The target was a predicted ribosomal protein from Clostridium.

Target sequence: MKNKFLGFIGLIKRAGKLLEGYNICEEKIKKNKVYFIVMCHDISENTWNKFLNYSNKYKIPIAKLSYSKEELGNAIGTKEIKVVGVADKNMGKKLYDLWQKEEKL

Starting nanobody, numbered sequentially along its chain: EVQLVESGGGVVQPGRSLRLSCAASGFTLSLNFISWVRQAPGKGLEWIGDIYLADTTNYNPSLKSLVTISRDDSTNTLYLQMNSLRAEDTAIYYCAKEDGPFGPGFDLWGKGTLVTVSS

Here is the predicted structure of the unmutated complex.
Amino acid sequence: MKNKFLGFIGLIKRAGKLLEGYNICEEKIKKNKVYFIVMCHDISENTWNKFLNYSNKYKIPIAKLSYSKEELGNAIGTKEIKVVGVADKNMGKKLYDLWQKEEKL
Amino acid sequence: EVQLVESGGGVVQPGRSLRLSCAASGFTLSLNFISWVRQAPGKGLEWIGDIYLADTTNYNPSLKSLVTISRDDSTNTLYLQMNSLRAEDTAIYYCAKEDGPFGPGFDLWGKGTLVTVSS
């Protein structure tokens, strides 16, 4: 079975609604233009804490995935990536719901 | 089904402490922004504080010294510890799930638990 979570991230990118990387995610969360931010399993503690603070301040959910930077990167056709964000409310909600279901498994 | 159920309210004397509980079913508390909110007789809703991932908490500045919010992930239960209770703390206390950036306000409320502070 295809991984629904990573597959949907790929769809968000093809729709032009994926924010790729630390800098753009940081910029857009401050402008209230991000609906969900996900980070790879091997994200540094400093980066995680930075986005946790933004999450609390701007009320934007975040997740640390069980996927490595390489696995996350492969889902969007890159070698690696550590931080991505969703710039669309409906797609952000869908990915967030998939995340909550995956976490229960 | 998805629900929040508060408990632990009752009549307490001024100056005493009380811990309220909020049991969640059908969803994981730690993956959501969850608030405590209260409503005193004849008054509007007053936000007490919230809790999120990694036990990150925010409090109403006027109540910060009197309350502590915590969560037990193994029982999916949220707590509100209240200290040095006063008559003005008499209220119905609710826990509520925030909709976050996906919608306005709260999308799930508990039934509330009544706290009466009186001698």
């Amino acid at each position: 079975m295809k991984n629904k979570f990573l597959g949907f991230i790929g769809l968000i990118k093809r729709a032009g609604k994926l924010l790729e990387g630390y800098n753009i995610c940081e910029e857009k969360i401050k402008k209230n233009k991000v609906y969900f931010i996900v980070m790879c399993h091997d994200i540094s503690e400093n980066t995680w804490n930075k986005f946790l603070n933004y999450s609390n301040k701007y009320k934007i959910p975040i997740a640390k995935l069980s996927y490595s930077k390489e696995e996350l990167g492969n889902a969007i056709g890159t070698k690696e990536i550590k931080v991505v964000g969703v710039a669309d409310k409906n797609m952000g909600k869908k990915l967030y719901d998939l995340w909550q279901k995956e976490e229960k498994l | 089904e998805v629900q929040l159920v508060e408990s632990g309210g009752g009549v307490v004397q001024p100056g005493r402490s009380l811990r309220l509980s909020c049991a969640a079913s059908g969803f994981t508390l730690s993956l959501n922004f969850i608030s405590w909110v209260r409503q005193a007789p004849g008054k509007g809703l007053e936000w007490i504080g919230d809790i999120y991932l990694a036990d990150t908490t925010n409090y109403n500045p006027s109540l910060k010294s009197l309350v502590t919010i915590s969560r037990d992930d193994s029982t999916n239960t949220l707590y509100l510890q209240m200290n040095s209770l006063r008559a003005e703390d008499t209220a119905i206390y609710y826990c509520a799930k925030e909709d976050g950036p996906f919608g306005p306000g709260f999308d799930l409320w508990g039934k509330g638990t009544l706290v009466t502070v009186s001698s």

Every structure and every change in binding described here was predicted by a computer model, and none was measured.

## Trial 1: Ser30 and Gly100

With arginine in place of Ser30 and proline in place of Gly100, the nanobody came out about level in the prediction. Ser30 had no steady partner, whereas Arg30 formed a salt bridge with target Glu103. Pro100 rested against target Lys59, which glycine had only grazed. Contacts lost elsewhere, including binder Asn58's hydrogen bond to target Asn56, may have offset these gains. The starting design remained the running best.

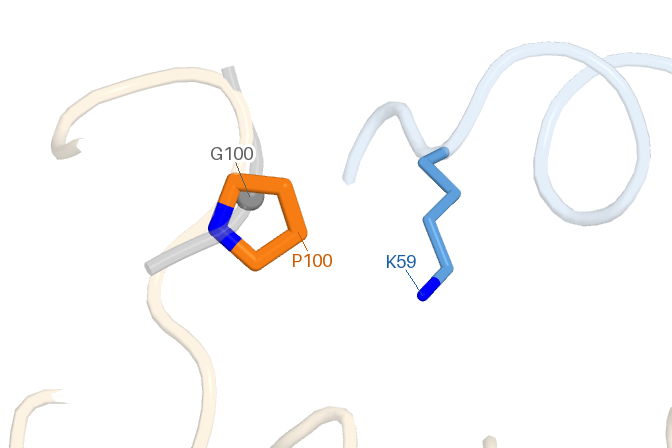
Proline (orange) in place of Gly100 (gray), with target Lys59 (blue). Dashes in these pictures mark polar contacts in a single prediction; a bond that most other predictions lack is treated as absent in the text.

## Trial 2: Leu31 and Leu53

Valine in place of both Leu31 and Leu53 weakened the modelled interaction, and the pair was dropped. Leu31 had lain against target Glu103, and Leu53 against target Trp48 and Leu52. The shorter valines may have lacked the reach, but the model could not place this variant reliably.

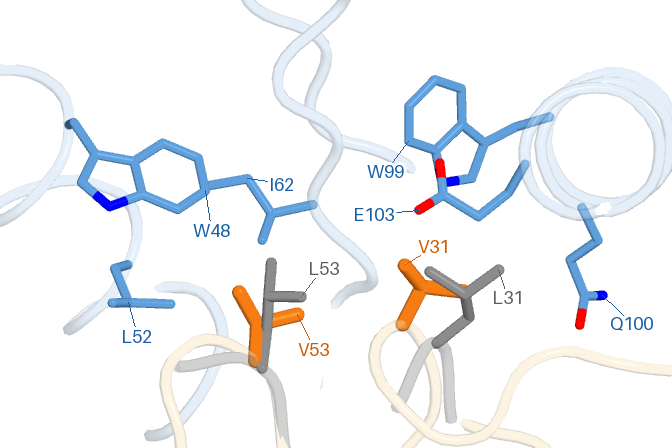
Valine in place of Leu31 and Leu53, with target Trp48, Leu52, Trp99 and Glu103.

## Trial 3: Aromatics at 31 and 53

Tyrosine in place of Leu31 and tryptophan in place of Leu53 came out far behind in the prediction. The new contacts were uncertain, though large rings could plausibly crowd the places where leucine had met target Glu103 and Trp48. Both leucines stayed.

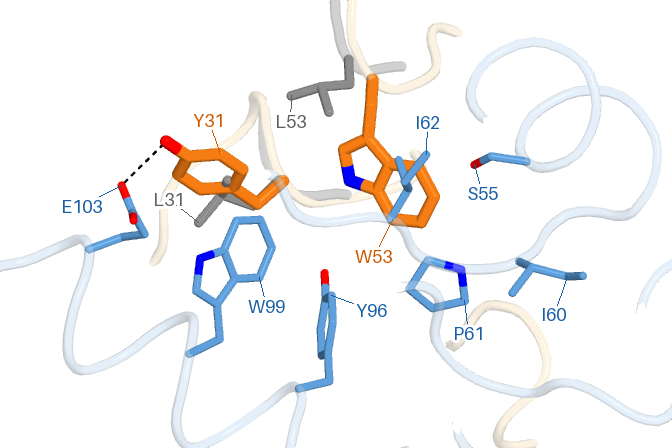
Tyrosine in place of Leu31 and tryptophan in place of Leu53, with target Ile62, Tyr96, Trp99 and Glu103.

## Trial 4: Phe27 and Phe33

Tyrosine in place of both Phe27 and Phe33 was strongly disfavored by the calculation and set aside. Phe27 had only brushed target Lys104, while Phe33 had pressed against target Lys59 and Ile60. An added hydroxyl can be costly if buried without a partner, but there was no dependable structure to show whether that happened at either site.

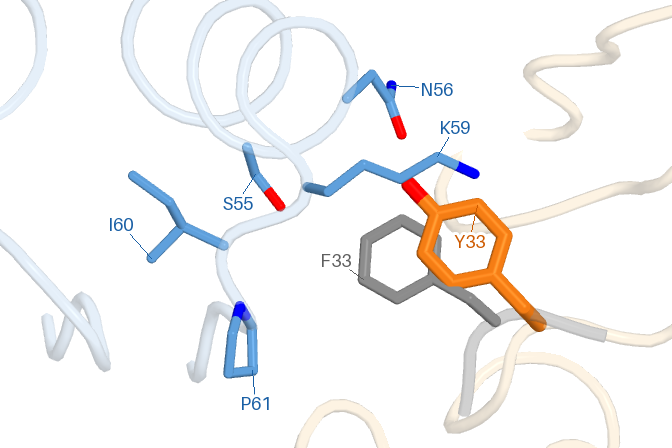
Tyrosine in place of Phe33, with target Asn56, Lys59 and Ile60.

## Trial 5: Phe27 and Phe102

With histidine in place of Phe27 and isoleucine in place of Phe102, computed binding went down sharply, so neither was kept. Unlike the peripheral Phe27, Phe102 in the CDR3 loop had nestled among target Tyr35, Pro61, Gly92, Lys93 and Tyr96. Losing that broad ring seemed the likelier cause, although the mutations came together and the new arrangement was unresolved.

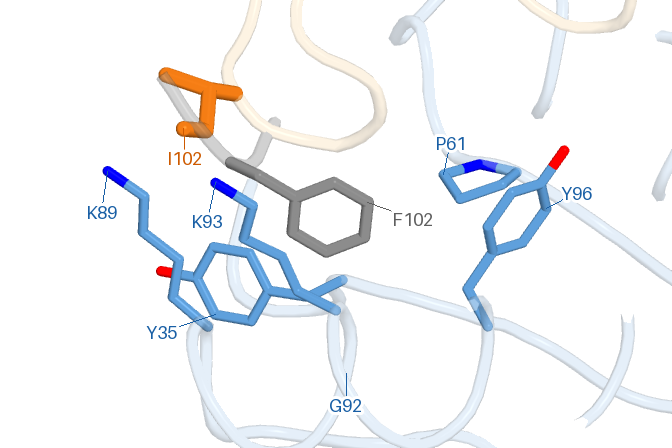
Isoleucine in place of Phe102, with target Tyr35, Pro61, Gly92, Lys93 and Tyr96.

## Trial 6: Gly100

Valine in place of Gly100 gave a design predicted to bind more tightly, and it became the running best. Glycine had scarcely reached target Lys59, while valine packed against it. Lysine carries its charge on a long hydrocarbon stem, which probably offered valine a useful nonpolar surface.

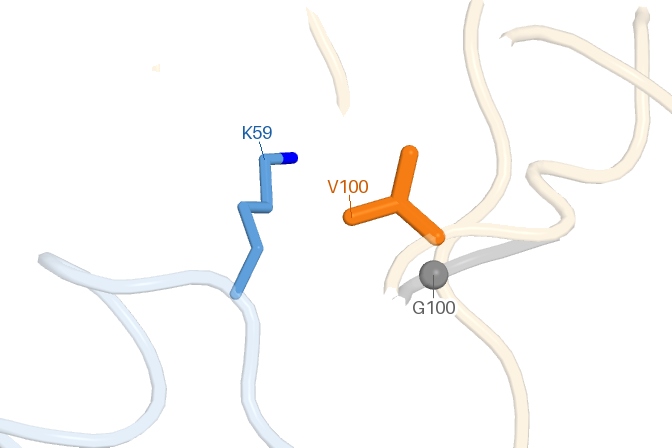
Valine in place of Gly100, with target Lys59.

## Trial 7: Phe27 and Asp50

The calculation disfavored tyrosine in place of Phe27 together with isoleucine in place of Asp50, leaving the running best unchanged. Phe27 had no lasting target contact, but Asp50 had formed a salt bridge with target Lys59. Isoleucine cannot supply that charge, a plausible explanation even though the variant's own geometry was uncertain.

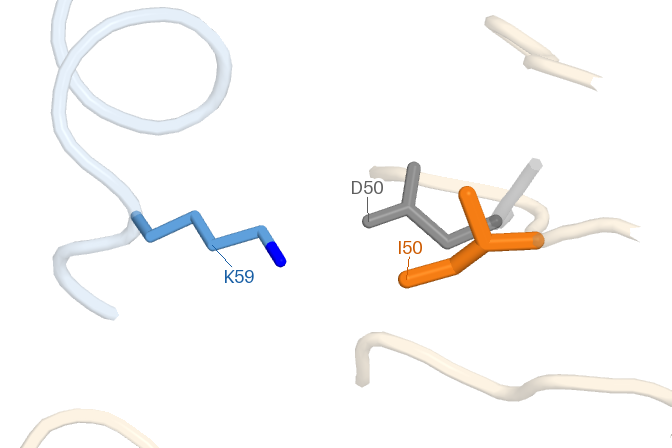
Isoleucine in place of Asp50, with target Lys59.

## Trial 8: Thr56 and Phe102

Tryptophan in place of Thr56 and tyrosine in place of Phe102 came out behind in the prediction and were discarded. Thr56 had touched target Asn56, and tryptophan also reached target Leu52 and Asn53. Tyr102 kept most of phenylalanine's neighbors, losing target Lys89 but hydrogen bonding to the backbone of target Tyr35. These apparently richer contacts did not explain the result.

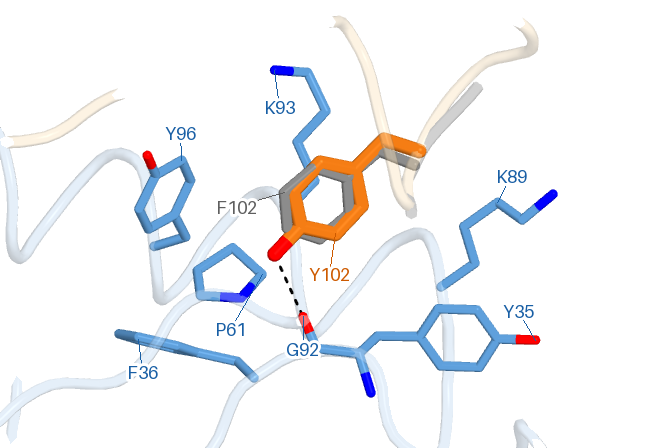
Tyrosine in place of Phe102, with target Tyr35, Pro61, Lys89 and Tyr96.

## Trial 9: Leu53 and Val100

The modelled interaction got weaker with isoleucine in place of Leu53 and proline in place of Val100, and neither was retained. Leucine had sat against target Trp48 and Ile62, which isoleucine only skimmed, perhaps because it branches closer to the backbone. Pro100 still met target Lys59, but the binder's neighboring Pro101 lost touch with target Ile60. Either mutation could have been responsible.

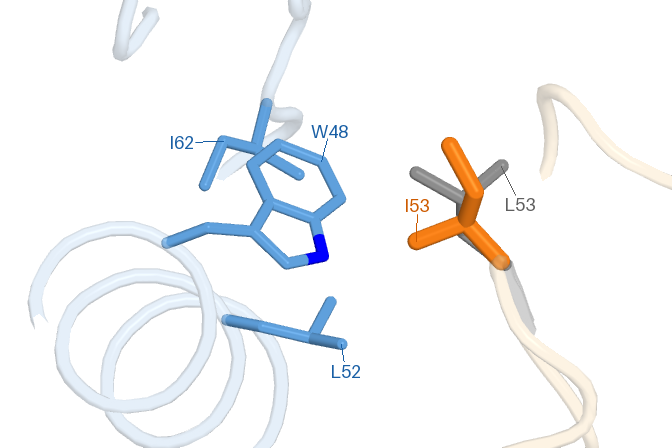
Isoleucine in place of Leu53, with target Trp48, Leu52 and Ile62.

## Trial 10: Leu31 and Asp55

Isoleucine in place of Leu31 and glycine in place of Asp55 came out ahead in the prediction, and both joined the running best. Ile31 kept leucine's packing against target Trp99, Gln100 and Glu103 but lost a backbone hydrogen bond to target Tyr96. Meanwhile, binder Thr28 gained a hydrogen bond to the backbone of target Glu103, suggesting that the CDR1 loop had settled differently. Neither residue at 55 made steady target contact, so any contribution there was probably indirect.

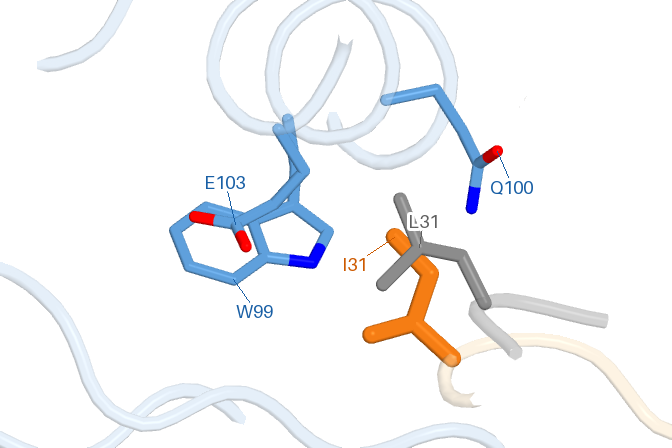
Isoleucine in place of Leu31, with target Trp99, Gln100 and Glu103.

## Trial 11: Asn32 and Phe33

With leucine in place of Asn32 and glutamine in place of Phe33, the nanobody was predicted to bind far more weakly, and the running best stood. No trustworthy structure emerged. However, leucine's side chain could not reproduce Asn32's hydrogen bonds to target Tyr96 and Gln100, and glutamine lacked the ring that had rested on target Lys59.

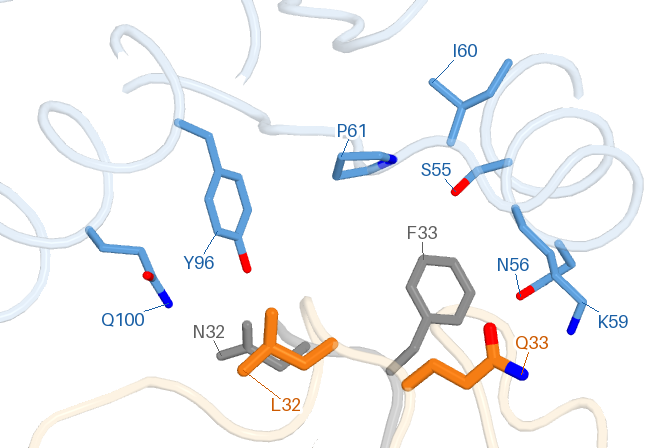
Leucine in place of Asn32 and glutamine in place of Phe33, with target Lys59, Tyr96 and Gln100.

## Trial 12: Ile31 and Leu53

Threonine in place of Ile31 and isoleucine in place of Leu53 sent computed binding steeply down, and both were dropped. Thr31 hydrogen bonded to target Tyr96 and Gln100 but gave up packing against Gln100 and Glu103. Ile53 left target Trp48 and Leu52 for Pro61, while still touching Ile62. Binder Thr28 and Tyr52 also lost their hydrogen bonds to the target backbone, so the disturbance appeared to spread beyond the mutated sites.

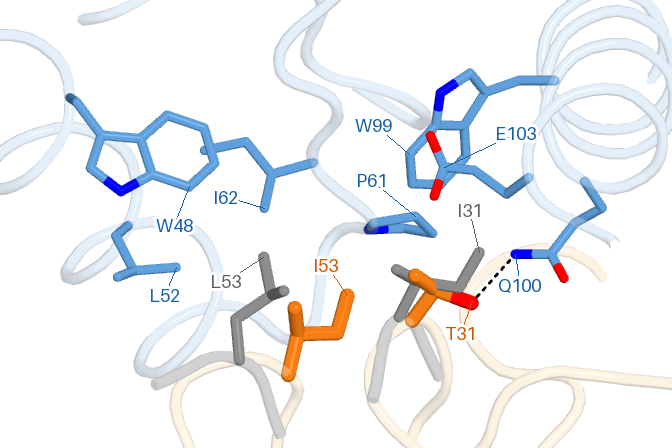
Threonine in place of Ile31 and isoleucine in place of Leu53, with target Trp48, Pro61, Trp99 and Gln100.

## Trial 13: Ile31 and Thr56

Threonine in place of Ile31, this time with isoleucine in place of Thr56, was disfavored by the calculation and not carried forward. Thr31 again traded packing against target Gln100 and Glu103 for a hydrogen bond to Gln100. Ile56 kept its contact with target Asn56 and added Leu52. The reduced nonpolar surface at 31 was therefore the more natural suspect, though it was not tested alone.

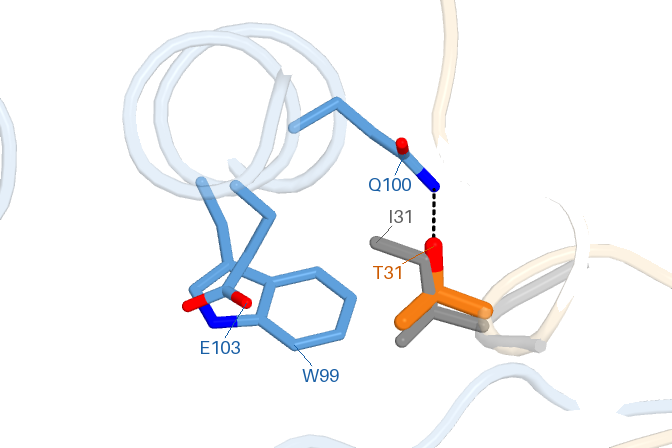
Threonine in place of Ile31, with target Trp99, Gln100 and Glu103.

## Trial 14: Asp99 and Pro101

With arginine in place of Asp99 and valine in place of Pro101, computed binding went up, giving a new running best. Asp99's salt bridge to target Lys93 disappeared, and arginine found no steady partner. Val101 stayed against target Tyr35 and Ile60, let go of Pro61, and formed a backbone-to-backbone hydrogen bond with target Lys59. Proline lacks a backbone NH, so replacing it may have enabled that bond, but the two mutations' contributions were not separated.

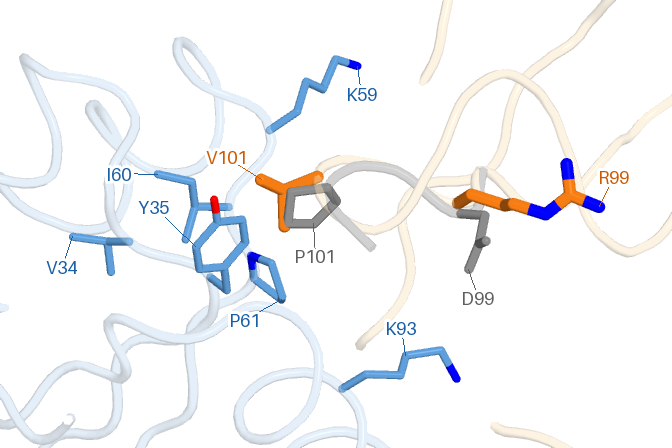
Arginine in place of Asp99 and valine in place of Pro101, with target Tyr35, Lys59, Ile60 and Lys93.

## Trial 15: Thr56 and Val100

Valine in place of Thr56 and isoleucine in place of Val100 strengthened the modelled interaction, and both entered the running best. Val56 touched target Asn56 as threonine had. The longer Ile100 reached target Pro61 as well as Lys59, and binder Tyr52 gained a hydrogen bond to target Ser55. Together these suggested a closer fit.

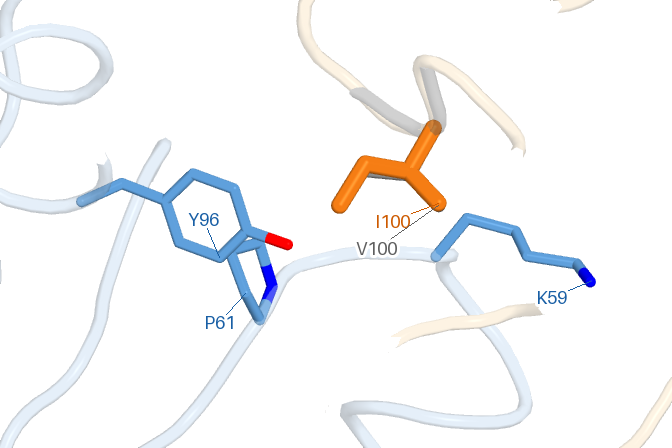
Isoleucine in place of Val100, with target Lys59, Pro61 and Tyr96.

## Trial 16: Thr28 and Gly103

Arginine in place of Thr28 and alanine in place of Gly103 fell far behind in the prediction and were left out. Arg28 lay against target Glu103 and Leu105 but lost threonine's hydrogen bond to the Glu103 backbone. Binder position 103 had no steady target contact either way, although alanine might have restricted a loop shape that glycine allowed.

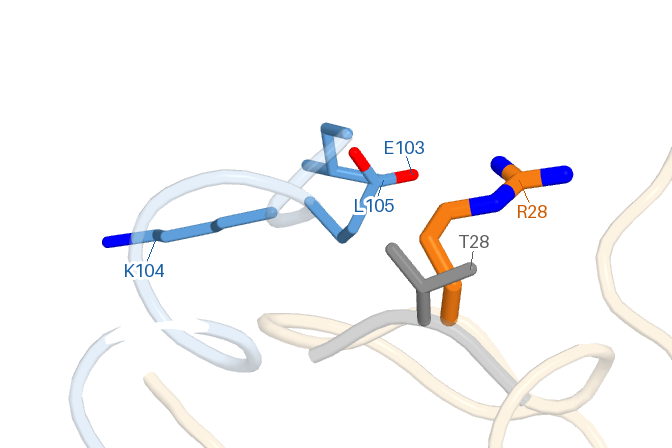
Arginine in place of Thr28, with target Glu103, Lys104 and Leu105.

## The final design

The overall best came from trial 15 and was predicted, with a confidently modelled interface, to bind far more tightly than the start. Its new residues were Ile31, Gly55, Val56, Arg99, Ile100 and Val101.

Final sequence: EVQLVESGGGVVQPGRSLRLSCAASGFTLSINFISWVRQAPGKGLEWIGDIYLAGVTNYNPSLKSLVTISRDDSTNTLYLQMNSLRAEDTAIYYCAKERIVFGPGFDLWGKGTLVTVSS

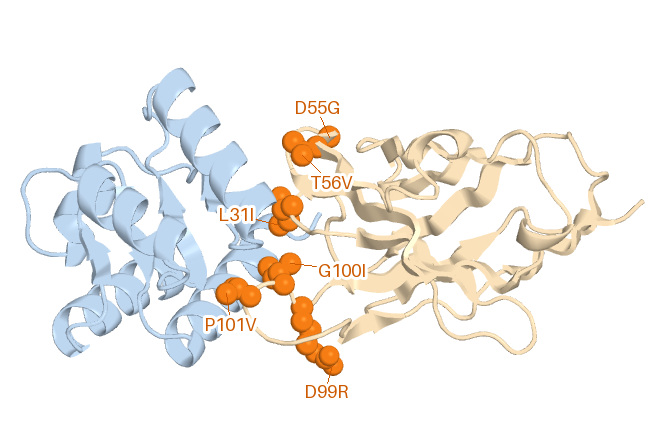
The final complex, with the target pale blue, the binder pale orange and side chains that differ from the start as orange spheres.

The predictions favored a binder that surrounded target Lys59: acidic Asp50 and Glu98 for its charge, Phe33 and a branched nonpolar residue at 100 for packing, and Val101 for a backbone hydrogen bond. Around that center, they favored phenylalanine at 102 between target Tyr35 and Tyr96, leucine at 53 against target Trp48, and isoleucine at 31 against target Trp99. Binder Thr28, Asn32, Tyr52 and Asn58 supplied polar side chains for hydrogen bonds.

Most mutations came in pairs, so the warnings are tentative. The calculation disfavored designs that removed the acid at 50, altered the rings at 33 or 102, replaced Leu53, put a smaller or aromatic residue at 31, or gave up the hydrogen bonds at 28 or 32. It tended to favor modest additions of nonpolar surface near target Lys59 that left those anchors in place.